Student: The target is an SRPBCC domain-containing protein from Actinomycetospora.

Target sequence: MGETSTAAVETTNYENEVRFAASPEAVYDALSTTTGVSGWWMPASGSGAEGGELRLSFPPGPGVMRVEVAEPSSRVVWSVLTCDFMPDWVGTRIHFALRAAEDEGTVLDFRHEGLTRRLDCFDQCRQGWDFYLASLHDHVDSGVGRPGNRHER

Starting minibinder: LSPNMTPEEIIDEIFDIADEIIKEELERQLKEAEENGIDKYEVEQPYIELSFKLHQVKEKLKRLVRKLEAQ

This is the structural model for those sequences.
Amino acid sequence: MGETSTAAVETTNYENEVRFAASPEAVYDALSTTTGVSGWWMPASGSGAEGGELRLSFPPGPGVMRVEVAEPSSRVVWSVLTCDFMPDWVGTRIHFALRAAEDEGTVLDFRHEGLTRRLDCFDQCRQGWDFYLASLHDHVDSGVGRPGNRHER
Amino acid sequence: LSPNMTPEEIIDEIFDIADEIIKEELERQLKEAEENGIDKYEVEQPYIELSFKLHQVKEKLKRLVRKLEAQ
């Protein structure tokens, strides 16, 4: 159990795997459109298309993502430009990788590059992602997600 | 509290206690929800939002301390 093992744990990015009954196209649509993102995560405006800026509304202030990659039915990558609701995210990247499952469904391999245990916010962010990735699952497979800030509560 | 702790370290320790209290209460509420057939996500979401808000308050407090020290 050397220092290398400890350093590797502290630099391991948050990752998760989500399995959907729906097709990769349906999962992709939930990630690449503002209507889609608003259905599972939080109110979104701007653009979810490659090269666009996705603006996210959450108290006390917005977040802005650049959509670095939006490959249909395959992957979406966001870079965090600003994030007033979680400033530690600025400069990180959020990766959604989609692959077909053997049963006609989809597997999402999620990774938030830069969200590691070195960040003070890691435990809060892990809890949030666990929740909202389950929301994404339910939005895609059942039509009913649980986005935050839906009515500016 | 050690007398050589920085103000930011003191803030971290105080908010660690708050986080622990919230986690323990969430665990109790989730067990009750399971026993009563209540959707766990309805119970979880307010605690997720609360923990984000507390983190924001912690970070704001750290920024204020840094600003005061720079004067």

Tutor: Every structure and effect on binding here is computed, not measured.

Student: The first mutant has E42D, E49N and E59R, in the binder's second helix. E42 has no steady contact, E49 rests on target F58, and E59 lies near the like-charged target D120.

Tutor: The set is predicted to be neutral, so the starting design stays. D42 pairs with target R150, and R59 reaches target P87 and D88, but N49 loses contact. Gains and losses may cancel.

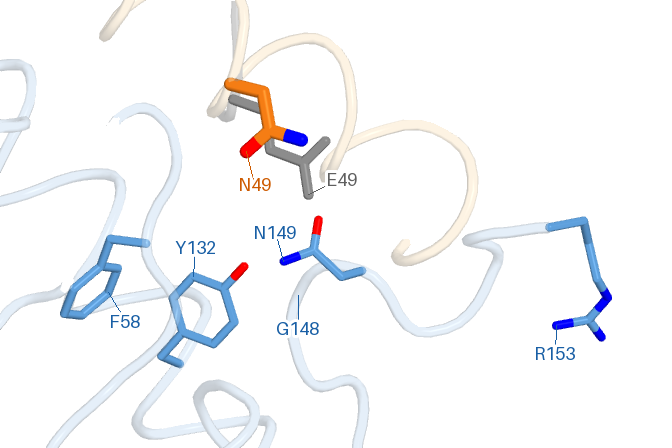
E49N near target F58 and Y132, with the old side chain gray, the new orange and target residues blue. Only one of the repeated predictions is pictured each time, with dashes for its possible hydrogen bonds; the text counts only contacts that most of the models share.

Student: What about F52M and Q56L, in the same helix? F52 sits against target M86, Q124 and C125, and Q56 against P60.

Tutor: Predicted affinity is about the same, and neither is kept. M52 meets target F85 and M86, and L56 meets F85 and P87, perhaps trading one greasy fit for another.

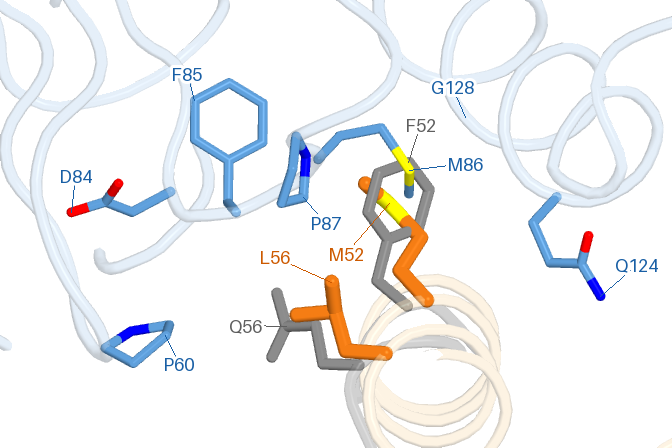
F52M and Q56L near target P60, F85, M86 and P87.

Student: And E49K, F52Y and K62L? Besides the contacts of E49 and F52, this involves K62's salt bridge to target D120.

Tutor: This mutant is predicted to bind far more weakly. It has no reliable placement on the target, so contacts cannot explain why.

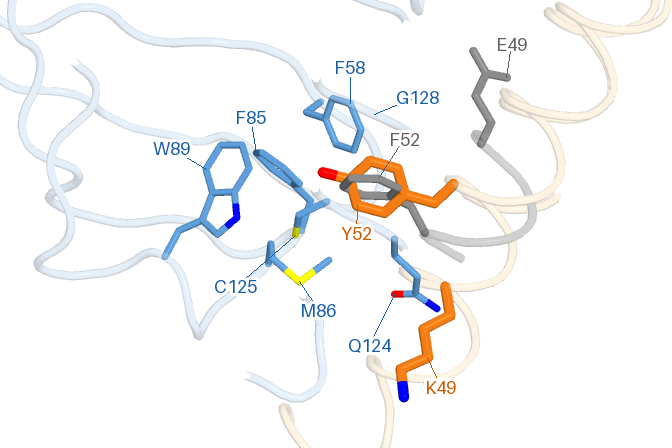
F52Y and E49K near target F58, F85 and M86.

Student: Next are H55L and E59R. H55 touches target M86, D120 and C121, while E59 neighbors D120.

Tutor: The pair is predicted to be beneficial, giving the best design so far. L55 leans on target C121, and R59 forms salt bridges with D88 and D120, though binder K58 loses its own to D120. Turning repulsion into attraction plausibly helps, but E59R also appeared in a neutral mutant and cannot take sole credit.

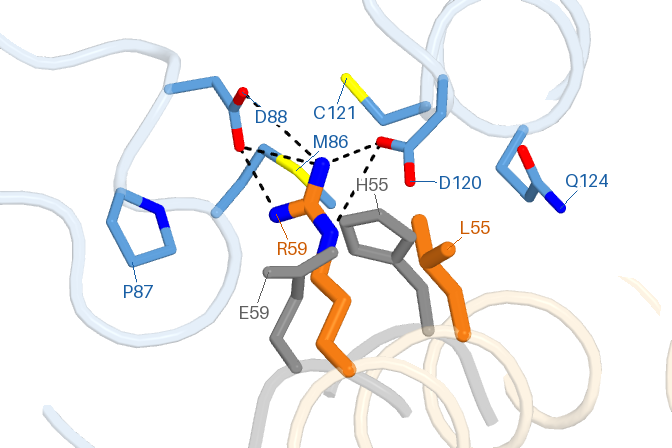
H55L and E59R near target D88, D120 and C121.

Student: On that background, D39Q, Y41E and F52A? Loop residue D39 pairs with target R146. Y41, in the second helix, covers target F131, A134 and R146, and F52 now also touches F85.

Tutor: The calculation strongly disfavors them. Q39 and A52 lose contact, while E41 keeps F131 and R146 but approaches the target's negative D138. Lost packing and charge repulsion probably add up.

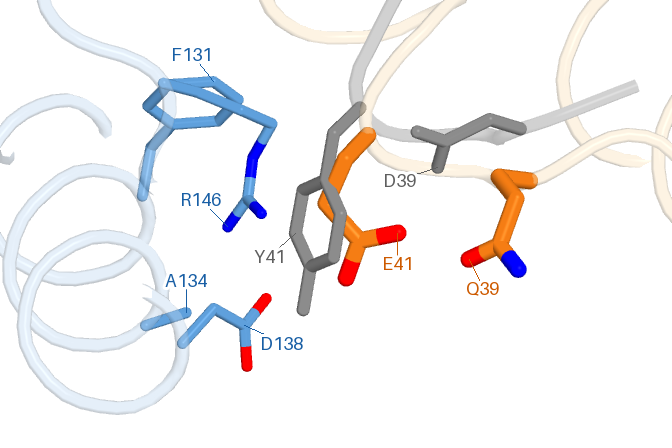
Y41E and D39Q near target F131, D138 and R146.

Student: How about E44N, S51W and L55A? E44 lies on target F131, S51 grazes Q124 and Q127, and L55 touches C121.

Tutor: Predicted affinity is much lower. The modelled complex is too uncertain to assign a cause.

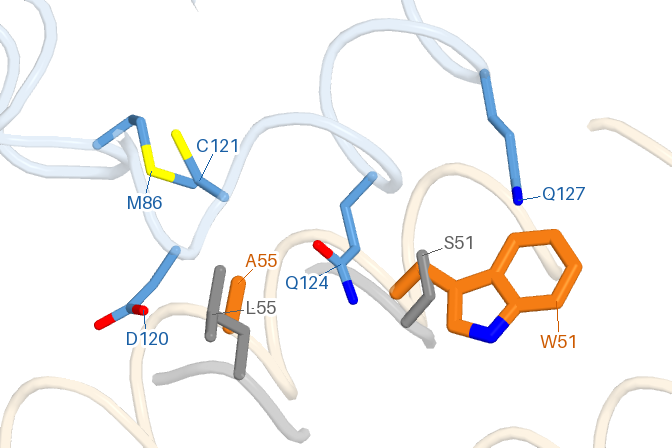
L55A and S51W near target C121, Q124 and Q127.

Student: And S51G, F52W and L55G, where the old residues face target F85, M86, C121, Q124 and C125?

Tutor: They are computed to be highly unfavorable. W52 shifts toward target M42 and Y132, G55 loses contact, and R59 loses its salt bridges. The larger ring may displace the helix, and glycines may loosen it.

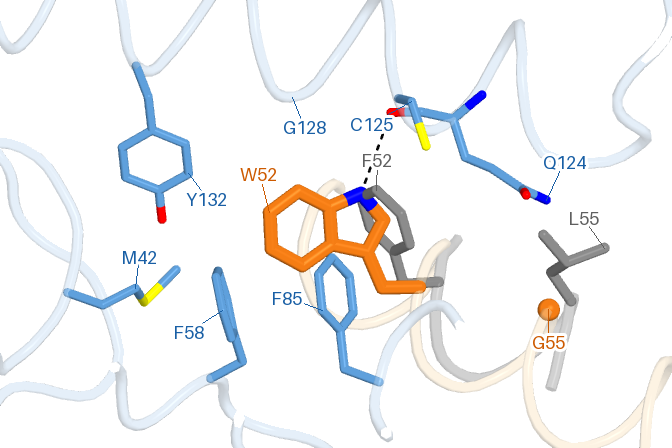
F52W and L55G near target M42, F85 and Y132.

Student: What of E42D, E44K and Q56D? In the current model, E42 pairs with target R150, E44 touches F131, and Q56 hydrogen-bonds to F85's backbone.

Tutor: The predicted effect is neutral, so none carries forward. D42 switches to target R146, and D56 loses contact. K44 still rests on F131, suggesting that this contact tolerates either charge.

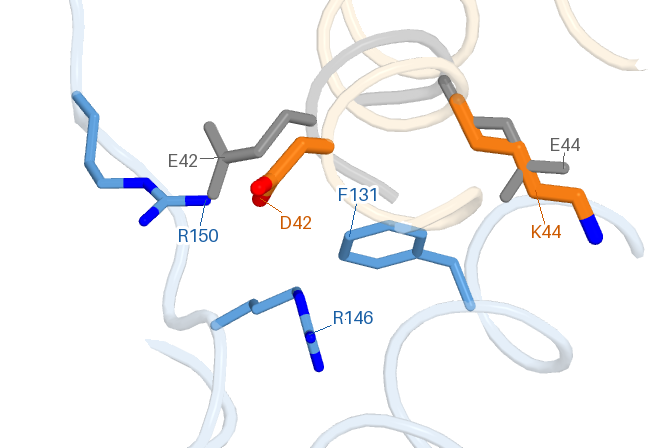
E42D and E44K near target F131, R146 and R150.

Student: Then Y41A, I48V and Q56H? Y41 and I48 both lie against target F131, and Q56 has that backbone bond.

Tutor: This mutant is predicted to bind more tightly and becomes the best design so far. A41 and V48 still touch F131, so bulk seems unnecessary there. H56 keeps the bond and also packs against F85, which may contribute.

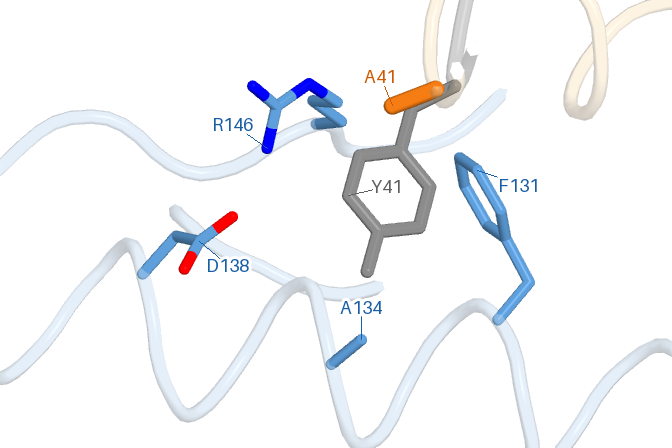
Y41A near target F131, A134 and R146.

Student: From there, E49R, F52D and L55M? E49 skims target Y132, G148 and N149, F52 occupies its patch around M86, and L55 touches M86, C121 and Q124.

Tutor: The set is predicted to be severely deleterious, with no dependable binding arrangement. Burying aspartate in a greasy patch could be costly, but that is conjecture.

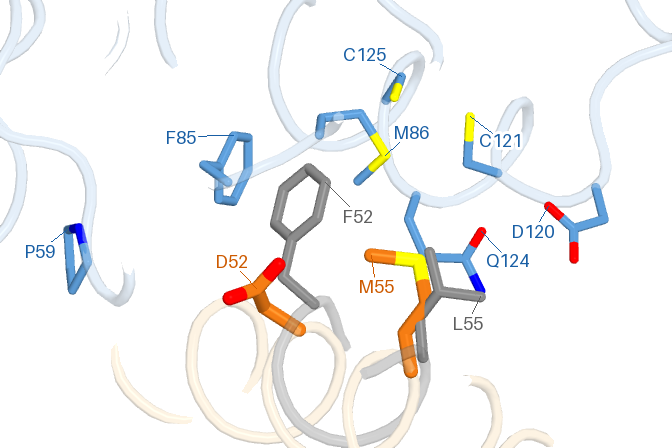
F52D and L55M, laid onto the earlier design's pose, near target F85, M86 and C121.

Student: What about A41N, E44P and Q45A? All the old residues touch target F131. Q45 also hydrogen-bonds to Y132, R150 and the backbone of R146 and P147.

Tutor: Predicted affinity is far lower. N41 gains hydrogen bonds to target D138 and R146, but A45 retains only the F131 contact. Losing glutamine's network probably hurts, and proline may distort the helix.

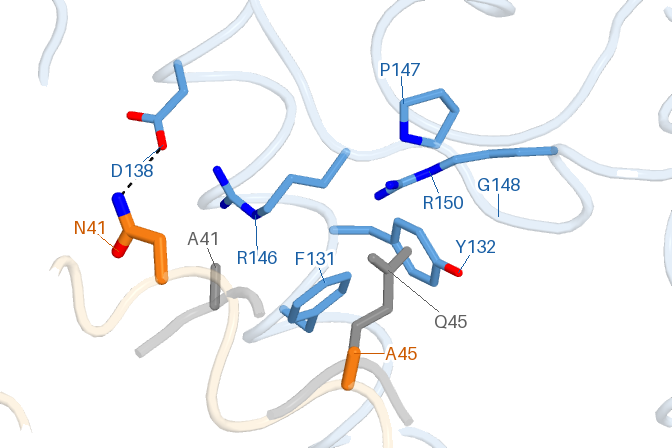
Q45A and A41N near target Y132, D138, R146 and P147.

Student: Now E42D, Y47H and K53D. E42 pairs with target R150, whereas Y47 and K53 have no lasting contact.

Tutor: The calculation favors these, making a new best design so far. H47 hydrogen-bonds to target Q127, and D42 only brushes R146. D53 takes over R150, while binder E49 settles against R150 and pairs with R153. Better charge matching is a plausible reason, although binder Q45 loses its bond to R150.

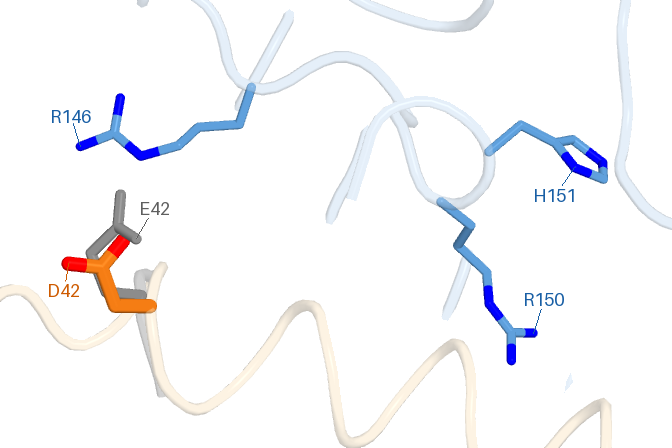
E42D near target R146 and R150.

Student: And D39E with E49D? D39 pairs with target R146, and E49 has those new arginine contacts.

Tutor: Predicted affinity hardly changes, and neither is adopted. E39 loses its salt bridge, which may therefore be dispensable. D49 keeps its contacts, so either acid seems to fit.

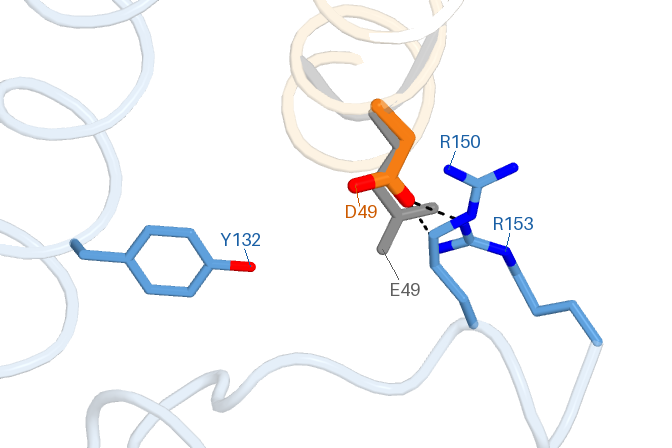
E49D near target R150 and R153.

Student: How about F52Y and L55K? Both old residues pack against target M86 and Q124, with F52 also on F85 and C125, and L55 on C121.

Tutor: This mutant is predicted to bind much more weakly. Y52 loses C125. K55 leaves M86 and C121 to pair with target D120, which binder R59 gives up. Polar groups may suit this patch poorly, and the new salt bridge merely replaces another.

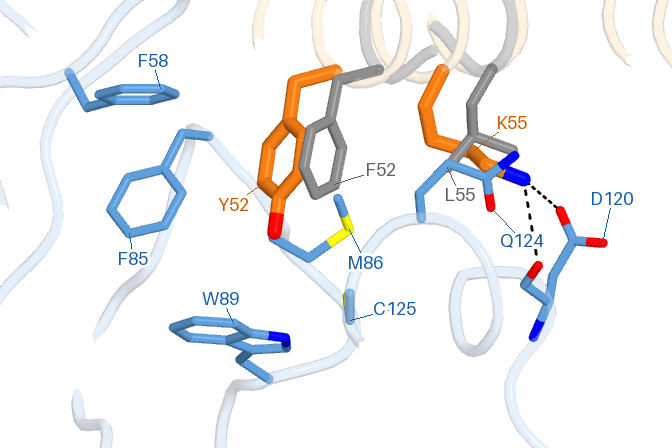
F52Y and L55K near target M86, D120 and C125.

Student: What about D53F and R59G? D53 pairs with target R150, and R59 with D88 and D120.

Tutor: They are computed to be unfavorable. Neither replacement holds a contact, and binder E49 loses target R150 and R153. The missing charge pairs probably account for it.

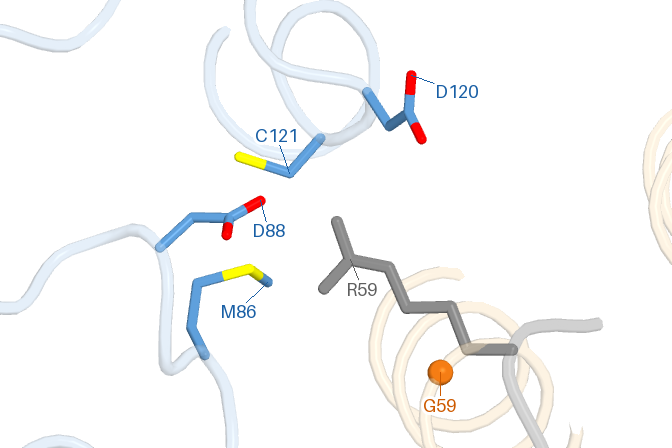
R59G near target D88 and D120.

Student: And D39N, Q45K and R59T? D39 pairs with target R146, Q45 bonds to Y132, R146 and P147, and R59 pairs with D88 and D120.

Tutor: These are strongly disfavored by the calculation. N39 only skims R146, and T59 loses contact. K45 keeps F131 and the P147 bond but loses Y132 and R146. Lysine cannot both donate and accept hydrogen bonds as glutamine does, which may be part of the cost.

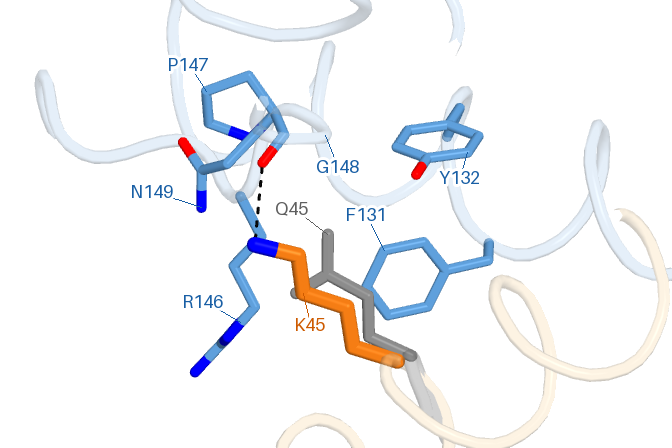
Q45K near target F131, Y132, R146 and P147.

Student: What of D39Q, D53A and H56Y? The old residues engage target R146, R150 and F85, respectively.

Tutor: Predicted affinity is lower. Q39 hydrogen-bonds to R146, but Y56 leaves F85 for P60, and A53 loses contact. Binder E49 again loses its arginines, suggesting that D53 helps organize them.

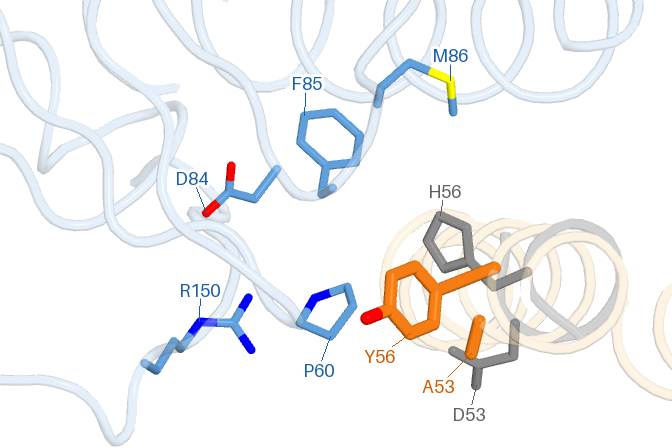
H56Y and D53A near target P60, F85 and R150.

Student: Which design is best overall, and what does this target want?

Tutor: The best carries Y41A, E42D, Y47H, I48V, K53D, H55L, Q56H and E59R. It is predicted to bind far more tightly than the start, with a confidently modelled interface.

Final sequence: LSPNMTPEEIIDEIFDIADEIIKEELERQLKEAEENGIDKADVEQPHVELSFDLLHVKRKLKRLVRKLEAQ

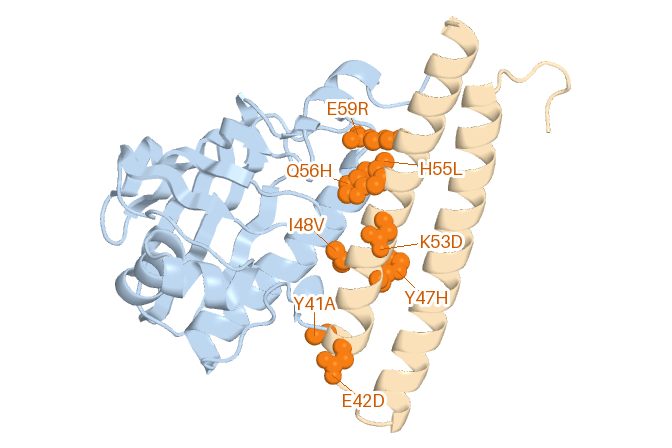
The final complex, with the target pale blue, the binder pale orange and changed side chains as orange spheres.

Tutor: The predictions favor a hydrophobic center, with binder F52 and L55 against target F85, M86, C121 and C125. Methionine at 52 appears tolerable. They also favor Q45 for its hydrogen bonds, and allow small A41 and V48 against target F131. Binder histidines at 47 and 56 can bond to target Q127 and the F85 backbone.

Around that center, the predictions favor complementary charges: binder acids at 49 and 53 facing target R153 and R150, and R59 facing D88 and D120. They argue against tiny, charged or larger residues at 52, tiny or charged ones at 55, replacing Q45, and putting glycine or proline in the helix. Because mutations came in groups, each positional preference remains an inference.